User: Which surface of the thiol:disulfide interchange protein DsbD does this nanobody cover?

Target: MGQTQAHLNFTQIKNVDELNSALAEAKGKAVMLDLYADWCVACKEFEKYTFSDPQVQSALKETVLLQANVTANNAQDKALLKQLNVLGLPTILFFNQQGQEQPEQRVTGFMDAAAFSAHLRNRQP

Starting nanobody: EVQLVESGGGLVQPGGSLTLSCAASGSISSYIFVAWYRQAPGKKRELVAGIDRLDDKYYMDSVKGRFTISRDNAKNSVYLQMNSLRAEDTAVYYCAALSESNILNMYWGQGTLVTVSS

Co-folded model of the target and the binder:
């Protein structure tokens, strides 16, 4: 990364097939999937207060960052949420270096930068 | 569990204006997202404009500057002011509300037809 900015750069995915393709391409690295919507106040708080934090960004340096924007809440979005068993936002999913989801590592609801940094340190690689 | 009833649709000439209203049977302020969607024949339903519980507003790009969403919590109502209407705005417009407890379960109104005749 050239310059450290207030924003993390997420690769967008639209459905489970795109998620699986991204996981296959990310073999050897951990993956984080952020489920986001414009109407999700706590999602915007994550971006403003947590994802902007340098310690969080440093902890995610070797992590592949994926995001699904479900603002439209249309059939495609609902199918993705249902397949991932996600009933609320924010929800963040973590996958290990073999592309396997670690469901116990999911984050539901807002976490501030200190709590999220600690969470990231406890991940399974 | 909210019931939503839309009104205000009709036939309008290009460049005209309409105001859509959505009356809710319960407290509209308790929903995390209240919005207008539209569906033209043969097309997918699409989000047009929405308002969250902090009164932040969302608009699809093609309606920015022309449509305005507003909410009146005392009347449990949501409005869509549509100005500078175009033929591509012809659709059935639906009011919808999303509760925080299960985002897979959106409540929908029955829809109101807007026709912009060329």

Expert: It covers loops and helices around target W39, T71 to N73, and K78 to L89. All structures and outcomes here are computed predictions, not assay results. Numbering is sequential along each chain, not by an antibody scheme. Each trial changes the best nanobody so far, called the reference.

User: Binder I103, in CDR3, touches target W39, L81 and L87 to L89. Is I103F worth pursuing?

Expert: No, it is predicted to bind far worse. No reliable pose emerges, so contacts cannot explain why.

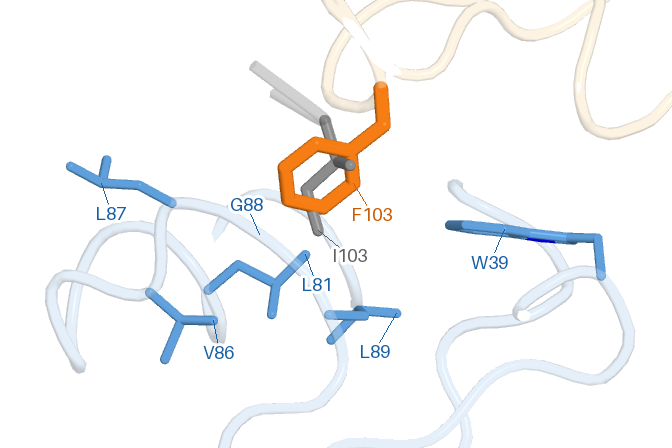
I103F, with the old side chain gray, the new one orange, and target residues including W39, L81 and L89 blue. The close-ups each come from a single predicted structure, whose polar contacts are dashed; some don't hold up in repeat predictions, and the text doesn't count them.

User: Binder L104 rests against target K78, L81, K82 and L87. Is binding up, down or flat after L104F?

Expert: Far down, in the prediction. The complex cannot be placed with confidence; perhaps the ring is too bulky here.

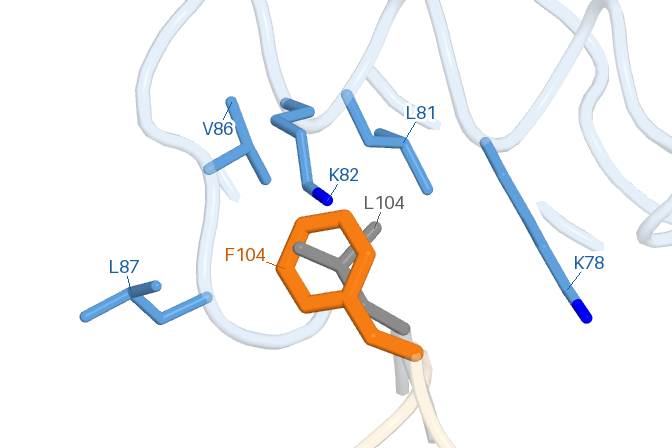
L104F beside target K78, L81, K82 and L87.

User: Binder Y58, in CDR2, contacts target D38 and T71. Does Y58H disrupt association?

Expert: No, predicted association improves, and this becomes the reference. H58 keeps only the D38 contact, while the backbone of binder I103 gains a hydrogen bond to target N73. The smaller ring may let the nanobody settle better.

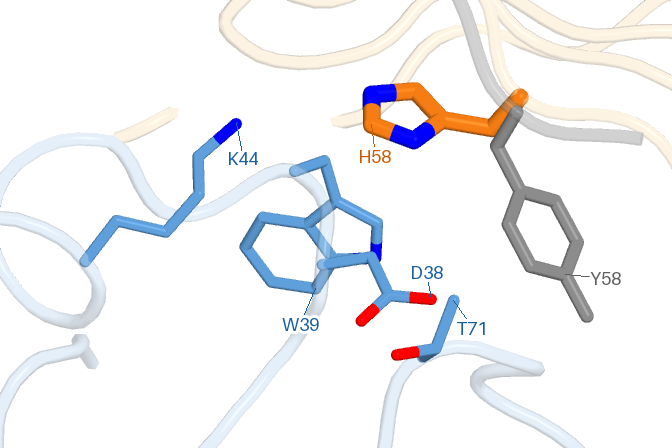
Y58H beside target D38, W39 and T71.

User: Binder I32, in CDR1, touches target W39, as does I103. What do I32D and I103Y together do to binding?

Expert: Predicted binding is greatly enhanced, and both carry forward. D32 has no stable contact. Y103 packs against target W39, V70, N73, L81 and L89 and hydrogen-bonds to the backbones of V70 and N73. Its hydroxyl plausibly anchors the ring, though this trial cannot separate the substitutions.

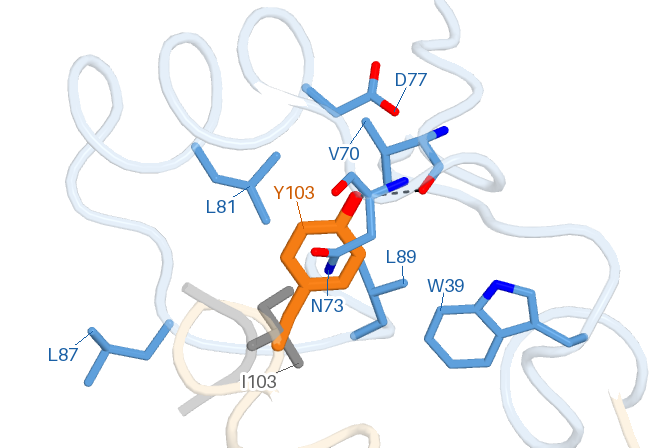
I103Y among target W39, V70, N73, L81 and L89.

User: Binder Y31 has no lasting contact, while Y103 bonds to target V70 and N73. Does Y31F with Y103I reduce affinity?

Expert: Yes, predicted affinity decreases. F31 also makes no lasting contact, and isoleucine cannot form the tyrosine's side-chain hydrogen bonds, a possible cause.

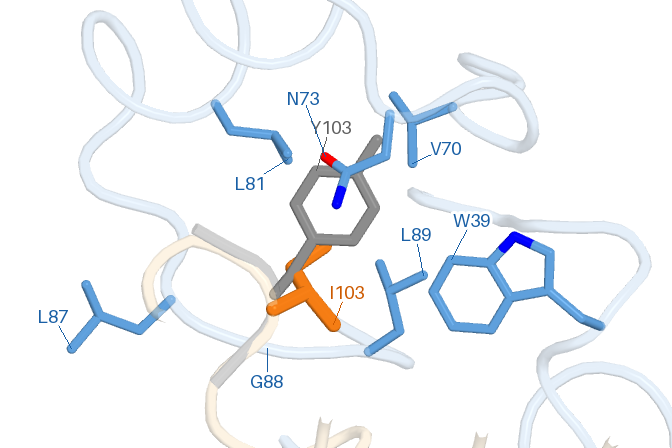
Y103I among target W39, V70, N73 and L81.

User: Binder S101 and N102 only graze the target loop around L87 and G88. Is S101D with N102S worth pursuing?

Expert: Not for binding, which is predicted to be about the same, so the reference stays. Both new residues remain peripheral, which probably explains the tolerance.

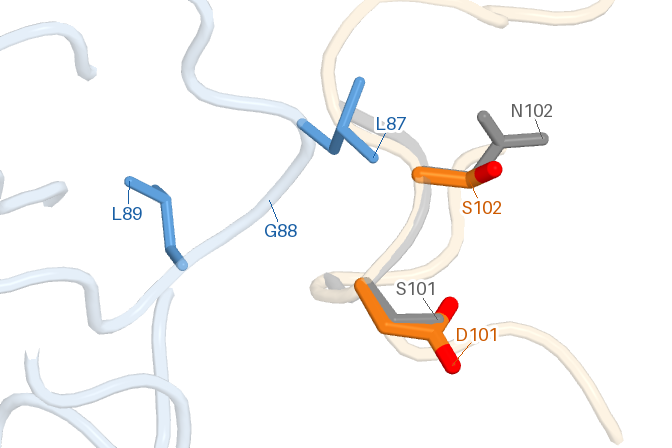
S101D and N102S beside target L87, G88 and L89.

User: Binder Y103 lies among target W39, V70, L81 and L89. Up, down or flat after Y103R?

Expert: Predicted binding is far down. The pose shifts, and arginine merely brushes target L87 and G88. Its charge probably suits this largely nonpolar pocket poorly.

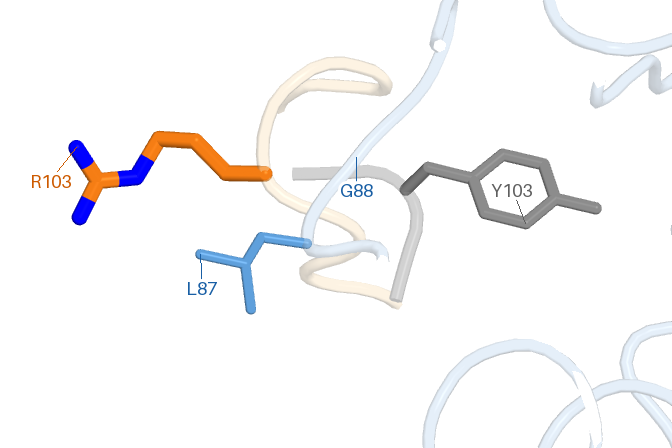
Y103R near target L87 and G88, with the old binder laid onto the new pose.

User: Binder R53 touches target V41, and Y103 bonds to target V70 and N73. Does R53E with Y103F disrupt association?

Expert: Yes, predicted association is severely disrupted, with no trustworthy pose. The charge reversal, the missing hydroxyl or both could be responsible.

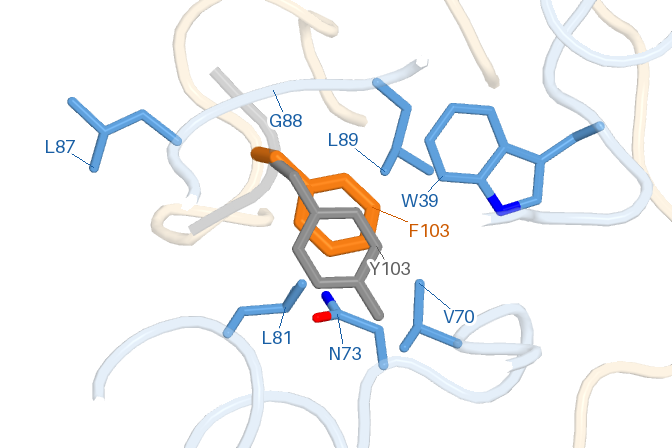
Y103F among target W39, V70, N73 and L89.

User: What follows from R53V alone, at that contact with target V41?

Expert: Greatly reduced binding is predicted. Valine still touches V41, but binder D52 loses its packing against target W39 and its salt bridge to K44. Arginine may help position CDR2.

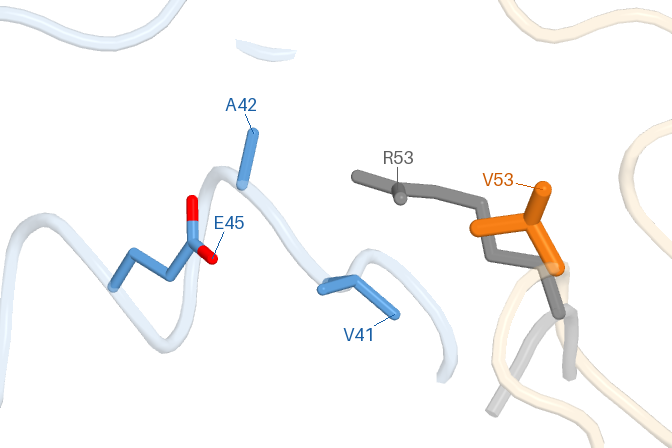
R53V beside target V41, A42 and E45.

User: Binder L98, in CDR3, leans on target W39. Does L98V reduce affinity?

Expert: No, predicted affinity increases, making this the reference. Valine keeps the W39 contact, although binder D52 loses its salt bridge to target K44. The shorter side chain may fit better, but the contacts do not explain the gain.

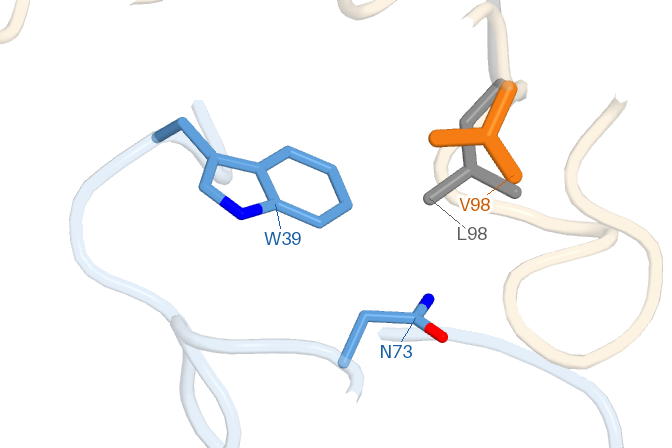
L98V beside target W39 and N73.

User: Binder Y103 still reaches target V70, N73 and L81. Is Y103M worth pursuing?

Expert: No, it is expected to bind far worse. Methionine touches target W39, G88 and L89 but loses the packing against V70, N73 and L81, along with the hydroxyl's bonds. A flexible chain seems a poor replacement for the anchored ring.

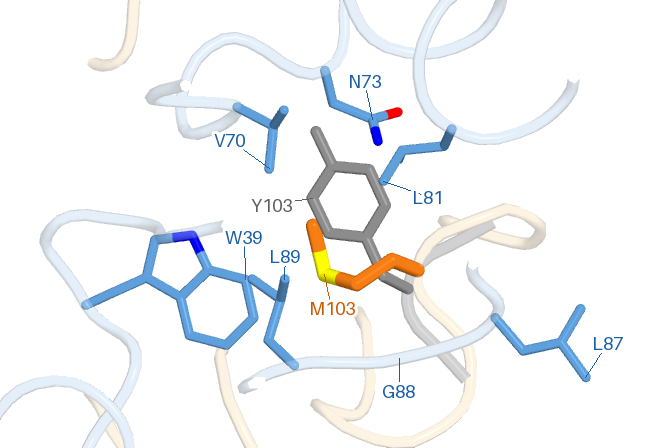
Y103M among target W39, V70, N73 and L81.

User: Binder F33, in CDR1, and H58 both contact target W39. Up, down or flat after F33E with H58Y?

Expert: Computed binding is far down, and no dependable pose forms. A charge beside the tryptophan may be costly, but the pair also undoes an earlier gain, so neither takes sole blame.

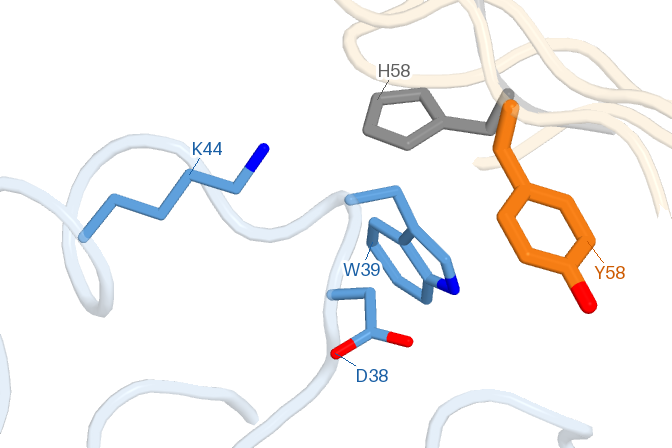
H58Y near target D38, W39 and K44, with the variant laid onto the earlier design's pose.

User: Binder L54 touches target V41, while E100, in CDR3, contacts target C40 and bonds to the backbones of V41 and L89. Does L54G with E100D disrupt association?

Expert: Yes, severely, in the prediction. Glycine hardly reaches V41, and aspartate keeps only the backbone bond to L89. Both may be too short, though their effects are not separated.

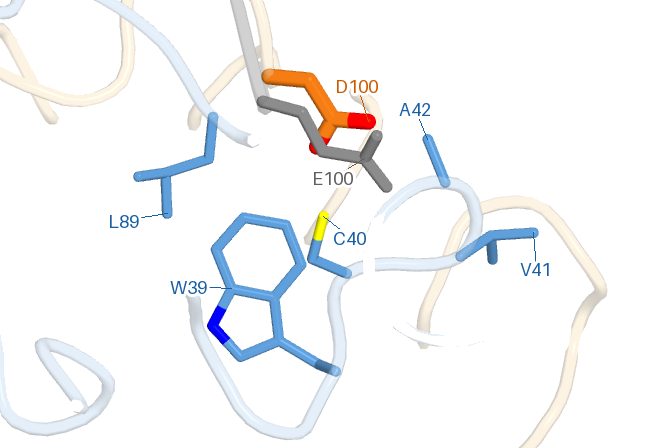
E100D beside target C40, V41 and L89.

User: Binder L104 touches target K78, L81, K82 and L87, and N105 skims L87. How does binding respond to L104V with N105Q?

Expert: Predicted binding is reduced. Valine retains only L87, and glutamine has no stable contact. Lost reach to the target helix is a plausible cause.

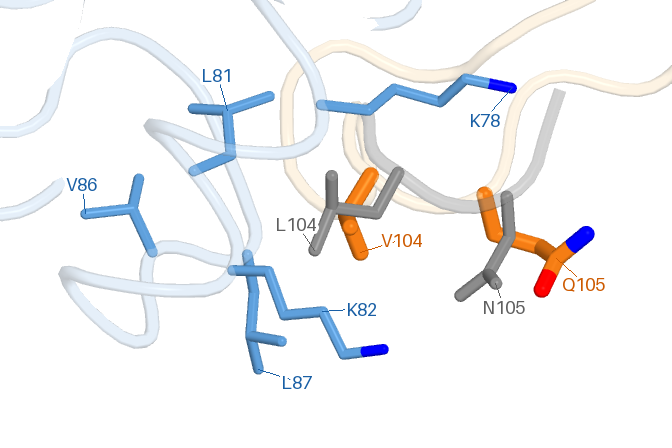
L104V and N105Q beside target K78, L81, K82 and L87.

User: Binder Y103 bonds to the backbones of target V70 and N73. Does Y103I alone reduce affinity?

Expert: Yes, modelled affinity decreases. Isoleucine keeps its main-chain bonds and touches target W39, L81 and L89, but loses both side-chain bonds. This isolates an advantage for tyrosine, probably its reach and hydroxyl.

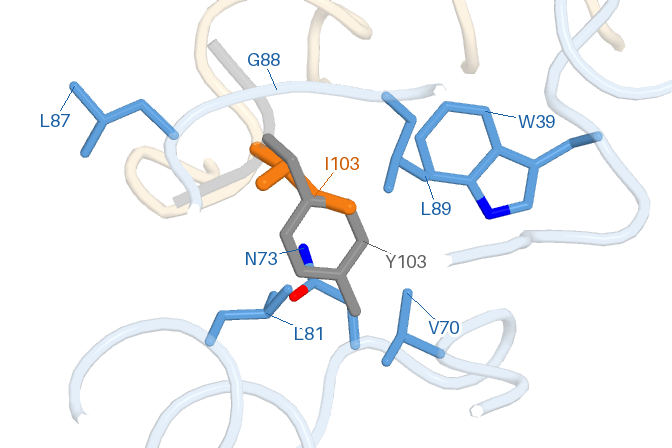
Y103I among target W39, V70, N73, L81 and L89.

User: Binder L54, in CDR2, sits against target V41. Is L54I worth pursuing?

Expert: Not for binding; the prediction is about unchanged, and the reference stays. Isoleucine keeps the contact, suggesting that either nonpolar shape serves.

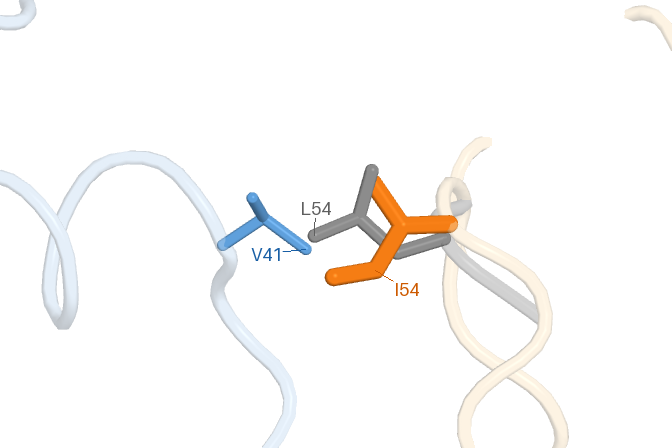
L54I beside target V41.

User: Binder N102 lightly brushes target L87 and G88. Up, down or flat after N102W?

Expert: Predicted binding is down. Tryptophan packs against L87, but binder Y103 loses its bond to the backbone of target N73, and binder D52 leaves target W39. The bulk may displace more useful contacts.

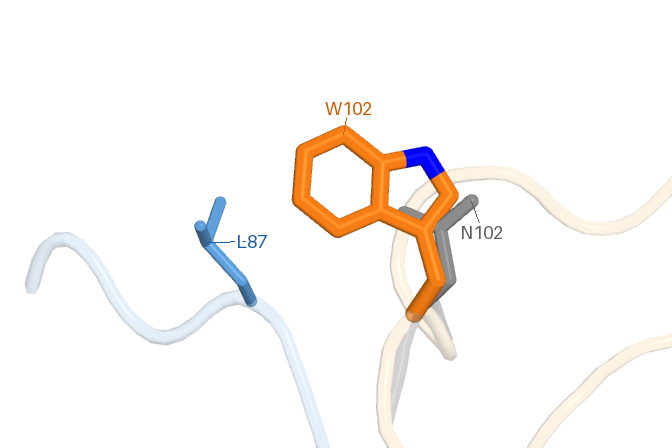
N102W beside target L87.

User: Which design is best overall?

Expert: The one carrying I32D, Y58H, L98V and I103Y. It is predicted to bind far better than the start, with a confidently modelled interface.

Final nanobody: EVQLVESGGGLVQPGGSLTLSCAASGSISSYDFVAWYRQAPGKKRELVAGIDRLDDKHYMDSVKGRFTISRDNAKNSVYLQMNSLRAEDTAVYYCAAVSESNYLNMYWGQGTLVTVSS

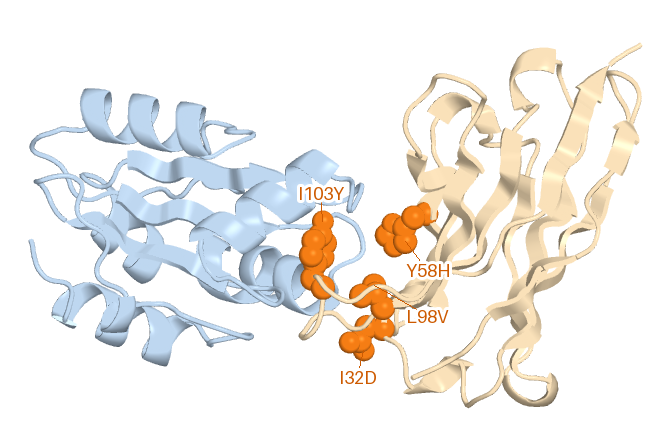
The final complex, with the target pale blue, the binder pale orange and side chains that differ from the start as orange spheres.

User: What does this target want from a binder?

Expert: The predictions favor tyrosine at binder position 103, where it fills a largely nonpolar pocket and hydrogen-bonds to the backbones of target V70 and N73. Around target W39, they favor aromatic F33 and the smaller choices H58 and V98 on the binder. They also favor keeping enough reach in the binder's side chains: leucine at 104 for the target helix, glutamate at 100 for target C40 and V41, and arginine at 53 with leucine or isoleucine at 54 against V41. The evidence for F33 and E100 comes only from paired substitutions.

The predictions argue against phenylalanine, methionine, arginine or isoleucine at binder position 103, large rings at 102 or 104, and valine at 53.